Residue replacements in a minibinder for a LysR family protein

The target is the LysR family transcriptional regulator substrate-binding protein from Shouchella clausii.

Target sequence: MPINEKDVEITPFTSTTCLFCASPTYKTLHNGTHSLTELTRYPLVSFSAGSSTRSFLERLFQQQGQTFSPELEVGSIELLIECAKLGMGIGFVAKELIKKELERSELVEIPVDIAIPTREIALITKKAAPLSIAARRFYSHLLAN

Starting binder: MSKIEKLKELIREAIEKFEKTDSSKYREKLKEIVKEAVLQAMDNDDDDDPYLQFDNVYIVSLD

Backbone model:
Amino acid sequence: MPINEKDVEITPFTSTTCLFCASPTYKTLHNGTHSLTELTRYPLVSFSAGSSTRSFLERLFQQQGQTFSPELEVGSIELLIECAKLGMGIGFVAKELIKKELERSELVEIPVDIAIPTREIALITKKAAPLSIAARRFYSHLLAN
Amino acid sequence: MSKIEKLKELIREAIEKFEKTDSSKYREKLKEIVKEAVLQAMDNDDDDDPYLQFDNVYIVSLD
């Protein structure tokens, strides 16, 4: 959706932090904090080029002078998580999507030596367009608390 | 049915249930489901749109 800021209202909703993760069988990654350069020595599992998280990750690598070159590309989050659990490589994914895998020790976070920026998620509505009753209720429920 | 389509269905069901039962705990569950749905949409190859849309409300990552 192309956004002209004077034609839309942008309302903060939530944020997320992505992290690197891998199977617990990657024992050398369990200790300490790792550079992105070090991570390139392992297989990387990523979404297809053009995905939002893939683009975000590519920018992180570029800022460290590295080219991001994944060994395996997958088309869904479910596939990314399963491939990472099977030890096929290091994944990069929003923490909320692997909460159970982290709790069950099926995946382990790999700390890195850079700050990973939070990613902001917002509600966007057009100022001139009325919301239906259902859409207004949906909007209100997301912002209520 | 894909994960994101299941999440969209859960959103509609949650809105109806919340409207009938008026429970604030269902509001927090709705927020969690919506967050997961948009995170799925951002990286799903089977979806042309990297955002969640409900009527004229769009939910999108700002980066």

All structures and binding changes here are computed predictions, with no measurement to confirm them.

Applied to this binder, Arg27 to Glu with Asp43 to Ala is predicted to be detrimental. Asp43 hydrogen-bonds to target Ser51, Ser52 and Thr53, whereas alanine only rests against target Phe47 and Ile77. Losing that polar anchor is a plausible cause, though binder position 27 also loses target Ala144. The starting design remains the current lead.

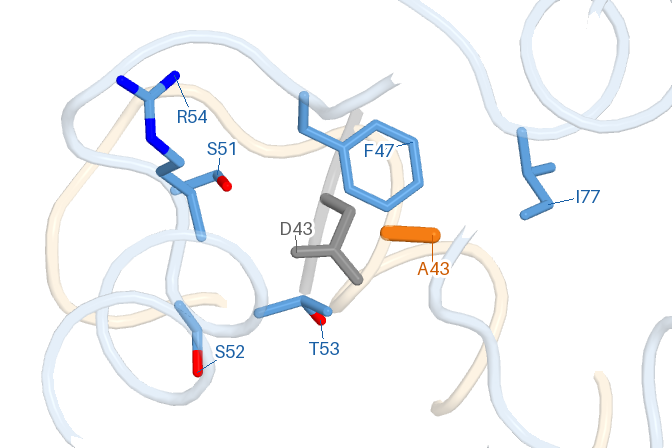
Asp43 to Ala beside target Phe47, Ser51 and Thr53, with the old side chain gray, the new one orange and target residues blue. These views use one predicted model apiece and draw its polar contacts as dashes; the text follows the consensus of the predictions, so the two can differ.

If Asp55 to Leu and Ile59 to Leu are introduced, binding is expected to weaken greatly. Position 55 gives up its hydrogen bond to target Ser132, and position 59 shifts from target Leu123 and Phe138 to Ile121. Side-chain shape may matter here as well as hydrophobicity. Neither replacement is kept.

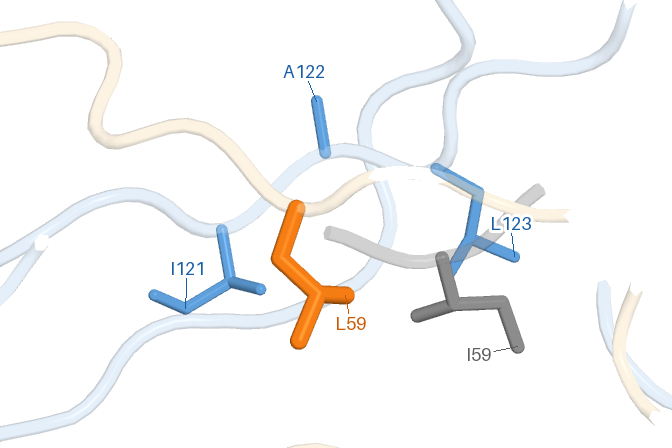
Ile59 to Leu near target Ile121 and Leu123, with the old binder laid onto the new pose.

The binder is changed by Gln40 to Asn, Asp43 to Glu and Asp55 to Pro. What follows is a large predicted impairment, and the mutant is dropped. The original residues touch target Ile77, Thr53 and Ser132, respectively, but the mutant cannot be placed reliably on the target, so contacts cannot explain the result.

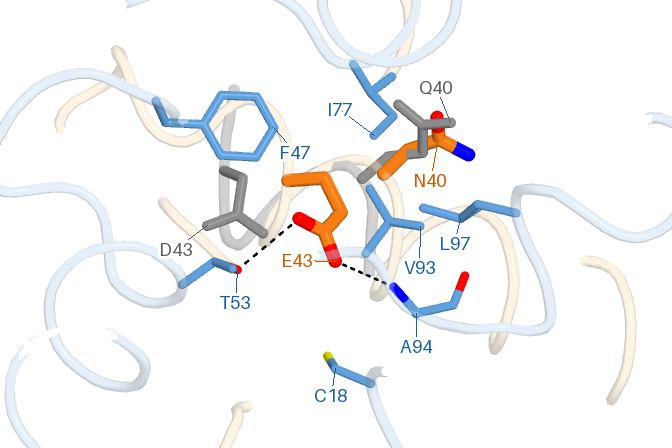
Asp43 to Glu and Gln40 to Asn with target Phe47, Thr53 and Ile77.

For binding, the combination of Ile11 to Arg, Leu30 to Val and Val57 to Lys is predicted to be detrimental, and it is discarded. Arg11 still meets target Phe138, Val30 loses target His141, and Lys57 trades target Thr125 and Phe138 for Leu123 and Ile124. Charged side chains probably suit this largely hydrophobic patch poorly.

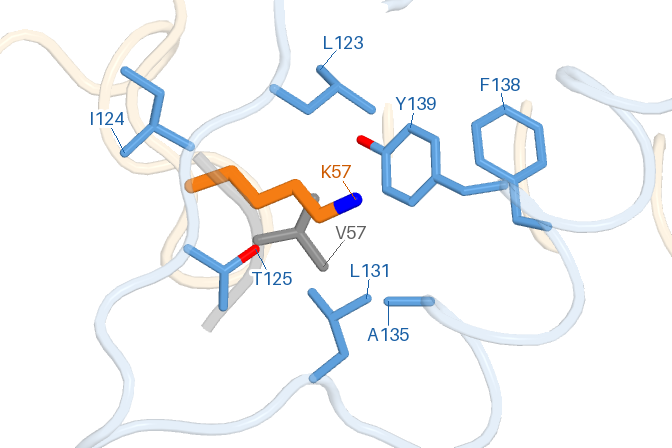
Val57 to Lys among target Leu123, Leu131, Phe138 and Tyr139.

Here Arg27 to Gln, Leu62 to Ile and Asp63 to Asn are examined. Predicted binding is essentially unaffected, so the current lead stands. Gln27 hydrogen-bonds to the target backbone, while Ile62 loses target Ile10. Asn63 exchanges salt bridges with target Arg59 and Arg119 for hydrogen bonds to Thr118, Arg119 and Glu120. Gains and losses may cancel.

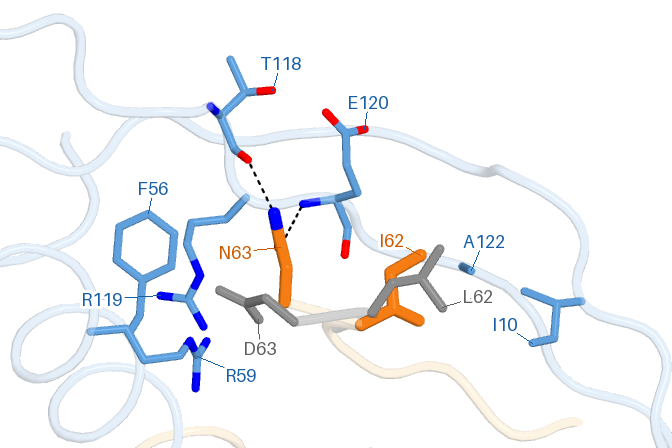
Asp63 to Asn and Leu62 to Ile near target Ile10, Arg119 and Glu120.

The predicted effect of Phe18 to Ile, Asp47 to Pro and Asn56 to Gly is positive, and this mutant becomes the current lead. Ile18 retains contact with target His141, Pro47 gains one with target Gly50, and Gly56 sheds marginal contacts around target Pro130. Proline may stiffen its loop and glycine may ease a turn, but no single replacement can be credited.

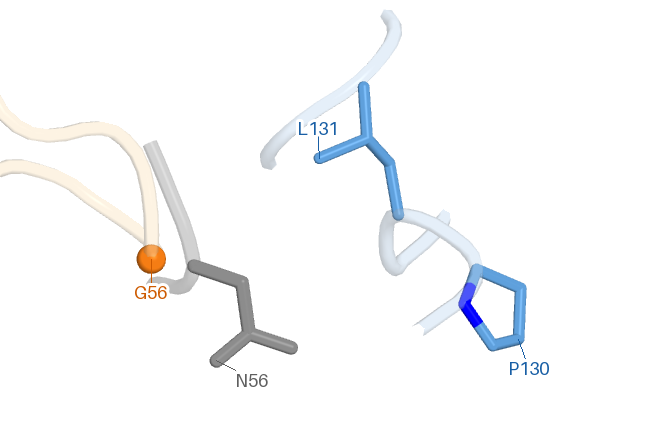
Asn56 to Gly near target Pro130 and Leu131.

Applied to the new lead, Asp43 to Glu with Pro47 to Phe is predicted to be neutral, and neither is adopted. Glu43 still hydrogen-bonds to target Ser51 and Thr53, suggesting that a longer acid fits. Phe47 has no lasting contact, so proline's contact with target Gly50 seems dispensable.

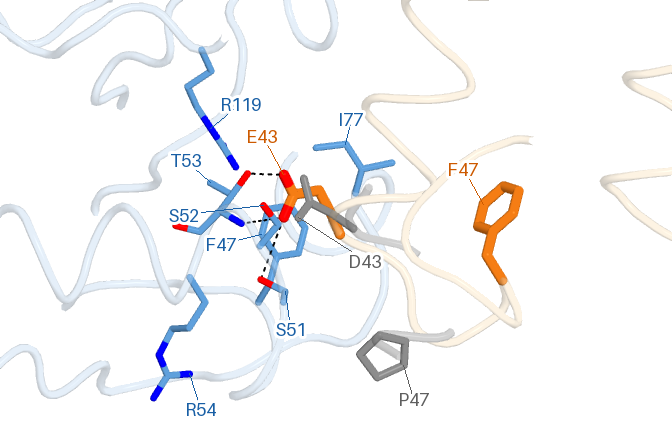
Asp43 to Glu and Pro47 to Phe in the binder, with target Phe47, Ser51 and Thr53.

If Arg27 to Lys, Lys35 to Phe and Asp55 to Glu are introduced, binding is expected to stay about the same. Phe35 forfeits the salt bridge to target Glu96 and the hydrogen bond to Ser15, but reaches target Ile121, perhaps in compensation. Glu55 lies against target Ala134 and Ala135, as aspartate does. The current lead stays.

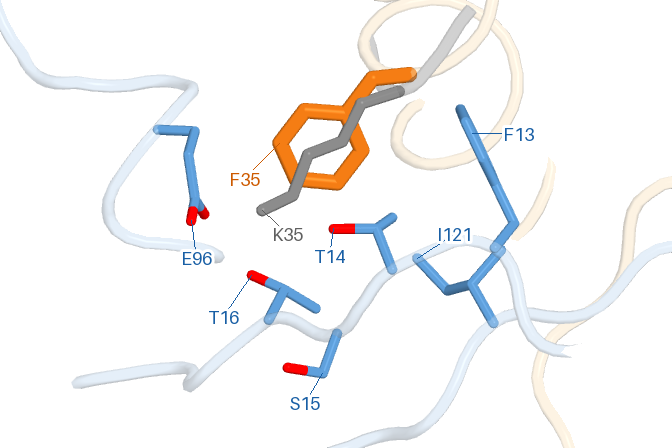
Lys35 to Phe beside target Ser15, Glu96 and Ile121.

The binder is changed by Asp55 to Glu and Asp63 to Asn. What follows is a predicted enhancement, making this the current lead. Glu55 keeps the same neighbors, while Asn63 swaps its salt bridges for hydrogen bonds to target Arg119 and the backbone of Thr118 and Glu120. Those bonds may help, but each replacement has already appeared in a neutral mutant, so neither earns the credit alone.

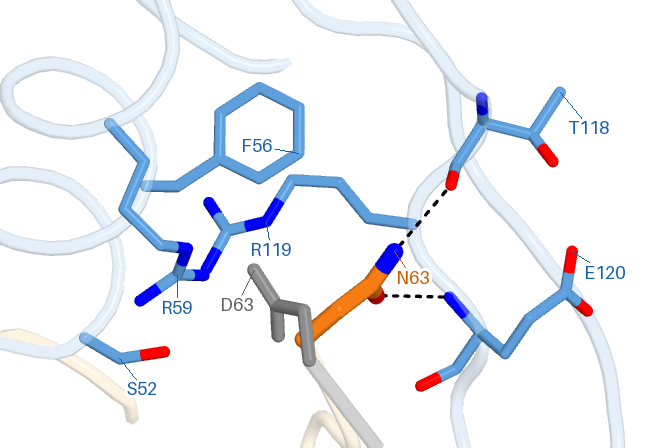
Asp63 to Asn with target Arg59, Thr118, Arg119 and Glu120.

For binding, the set of Asp45 to Thr, Asp48 to Gly and Asp49 to Gln is computed to be neutral, and it is left behind. Thr45 keeps target Gly75 and adds Phe47 and Ser48. Binder positions 48 and 49 have no persistent partner before or after, so their charges appear unimportant.

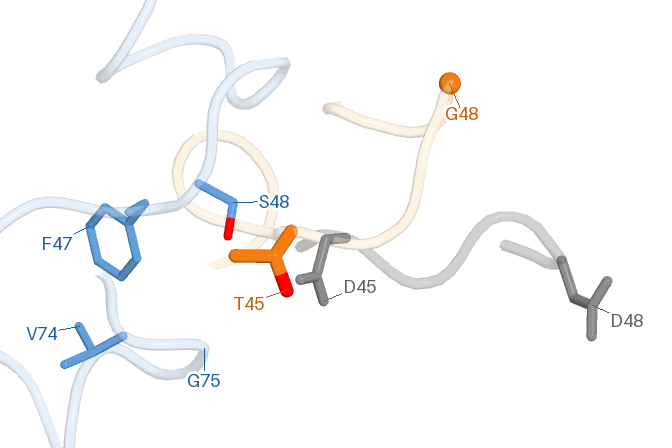
Asp45 to Thr and Asp48 to Gly near target Phe47, Ser48 and Gly75.

Here Asp43 to Asn and Val60 to Ala are examined. Modelled binding is largely unaffected, and the current lead holds. Asn43 loses the bonds to target Ser51 and Ser52 but still bonds to Thr53. Ala60 no longer touches target Ile124, yet keeps its backbone pairing with target Ala122, which may matter more.

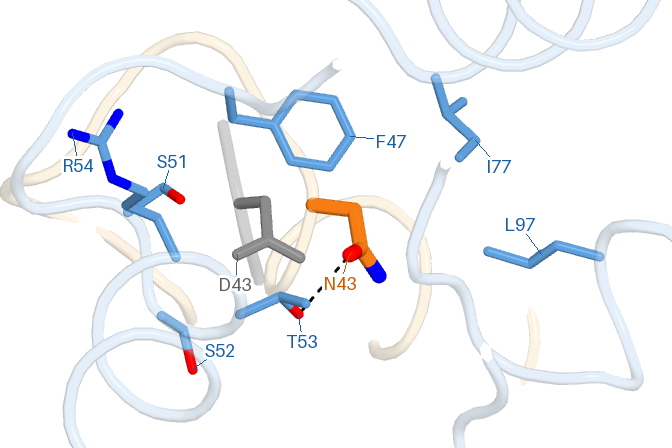
Asp43 to Asn beside target Phe47, Ser51 and Thr53.

The predicted effect of Glu19 to Phe with Val34 to Ile is strongly negative, so both are rejected. Glu19 forms a salt bridge with target Arg137 and a hydrogen bond with His141, whereas phenylalanine merely leans on Arg137. Ile34 keeps valine's partners, target Phe13, Phe138 and Leu142. Lost polar bonding is the visible suspect, although crowding by isoleucine remains possible.

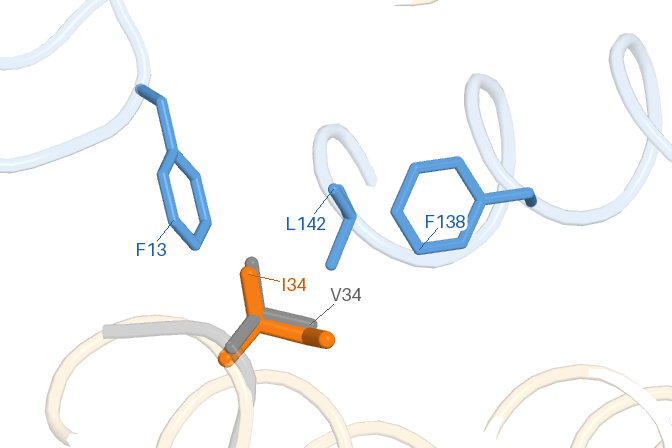
Val34 to Ile among target Phe13, Phe138 and Leu142.

Applied together, Glu16 to Asn, Phe54 to Tyr and Asn63 to Asp are predicted to be neutral and are not carried forward. Asn16 turns a glancing contact with target Arg137 into a hydrogen bond, and Tyr54 stays on target Phe138. Asp63 regains the salt bridge to target Arg119, suggesting that asparagine is not essential there.

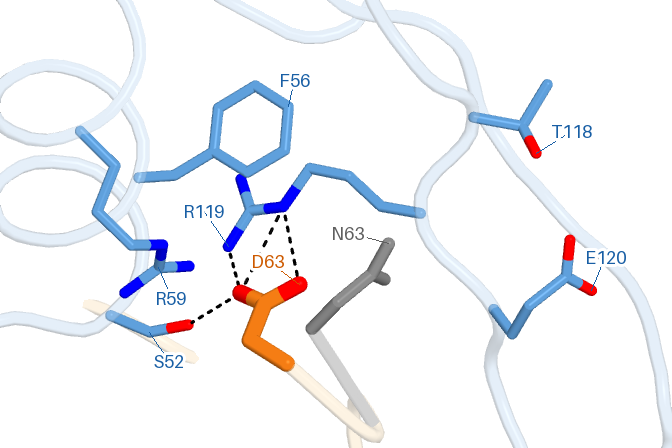
Asn63 to Asp near target Ser52, Arg59 and Arg119.

If Glu36 to Ser, Phe54 to Leu and Ile59 to Thr are introduced, binding is predicted to weaken sharply, leaving the current lead in place. Position 36 remains peripheral, and Leu54 still touches target Phe138. Thr59, however, loses that ring and only grazes target Ala122 and Leu123. As with Leu59, losing isoleucine's fit is a likely cause, though neither mutant isolates it.

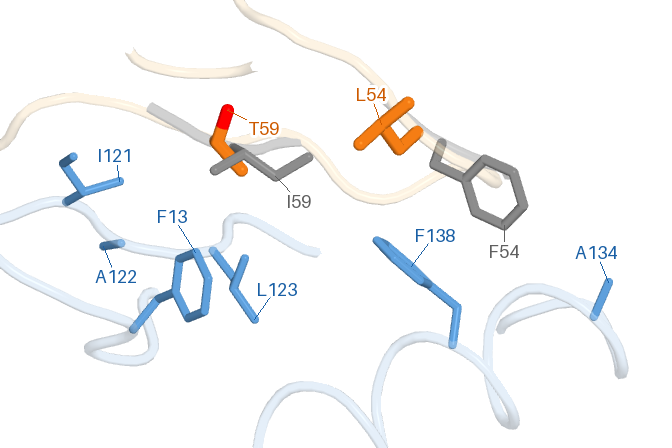
Ile59 to Thr and Phe54 to Leu with target Ala122, Leu123 and Phe138.

The binder is changed by Asp43 to Asn and Asp45 to Thr. No net effect on binding is predicted, and neither is retained. Asn43 again preserves hydrogen bonding to target Thr53, while position 45 moves from target Gly75 to Ser48 and Ser51. Negative charge seems unnecessary at both positions.

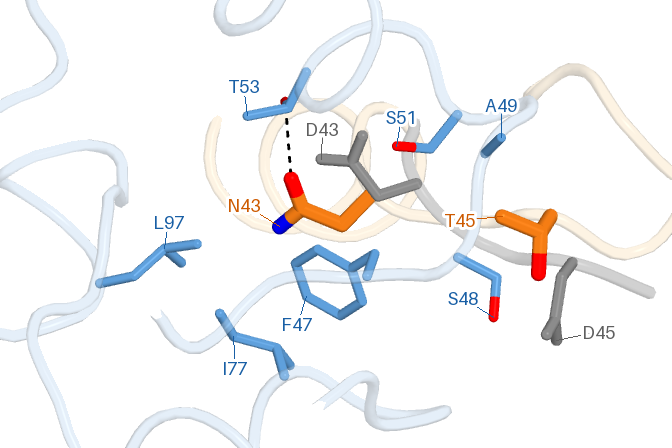
Asp43 to Asn and Asp45 to Thr near target Ser48, Ser51 and Thr53.

For binding, the combination of Lys35 to Val, Phe54 to Tyr and Leu62 to Arg is predicted to be neutral, so the current lead is unchanged. Val35 touches target Glu96 without lysine's salt bridge, which again looks optional. Tyr54 remains on target Phe138, and Arg62 preserves both packing against target Ile10 and backbone pairing with Glu120.

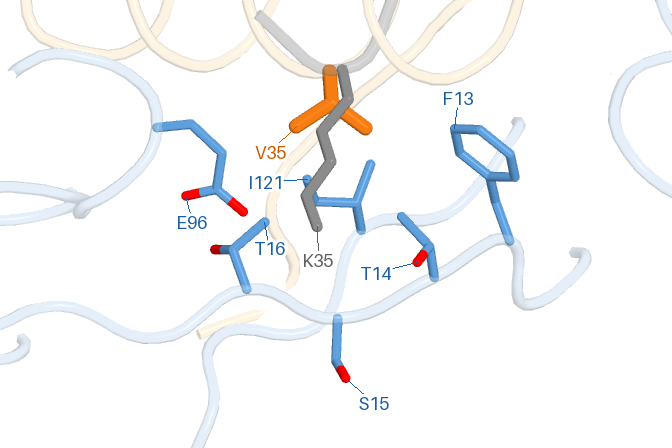
Lys35 to Val beside target Phe13, Thr14 and Glu96.

The best design overall carries Phe18 to Ile, Asp47 to Pro, Asp55 to Glu, Asn56 to Gly and Asp63 to Asn. It is predicted to bind far better than the start, with a confidently modelled interface.

Final binder: MSKIEKLKELIREAIEKIEKTDSSKYREKLKEIVKEAVLQAMDNDDPDDPYLQFEGVYIVSLN

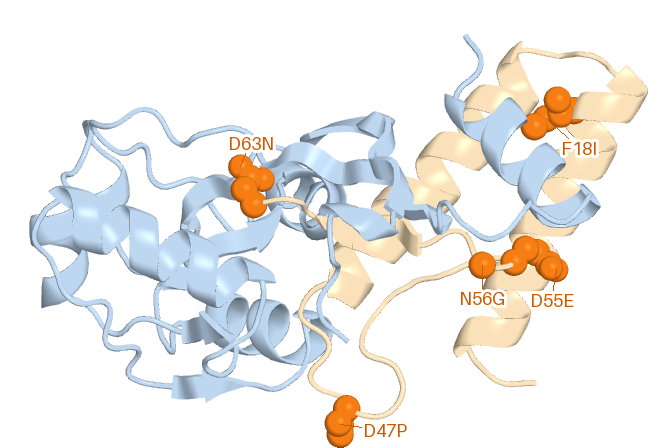
The final complex, with the target pale blue, the binder pale orange and side chains that differ from the start as orange spheres.

The predictions favor hydrophobic cover around target Phe13, Leu123, Phe138 and Leu142, supplied by binder Ile11, Leu30, Val34, Val57, Ile59 and Phe or Tyr at position 54. Binder positions 58, 60 and 62 pair with the target strand through their backbones, and the latter two tolerate other side chains. The favored polar anchors are Glu19, facing target Arg137 and His141, and Asp, Glu or Asn at position 43, bonding to target Thr53. Ile18, Pro47 and Gly56 are favored as a group, as are Glu55 and Asn63, while binder positions 35, 45, 48 and 49 look permissive.

The predictions argue against positive charge at binder positions 11 and 57, alanine at 43, leucine or proline at 55, leucine or threonine at 59, and Phe19 combined with Ile34. Each of these cautions is inferred from mutants carrying more than one replacement.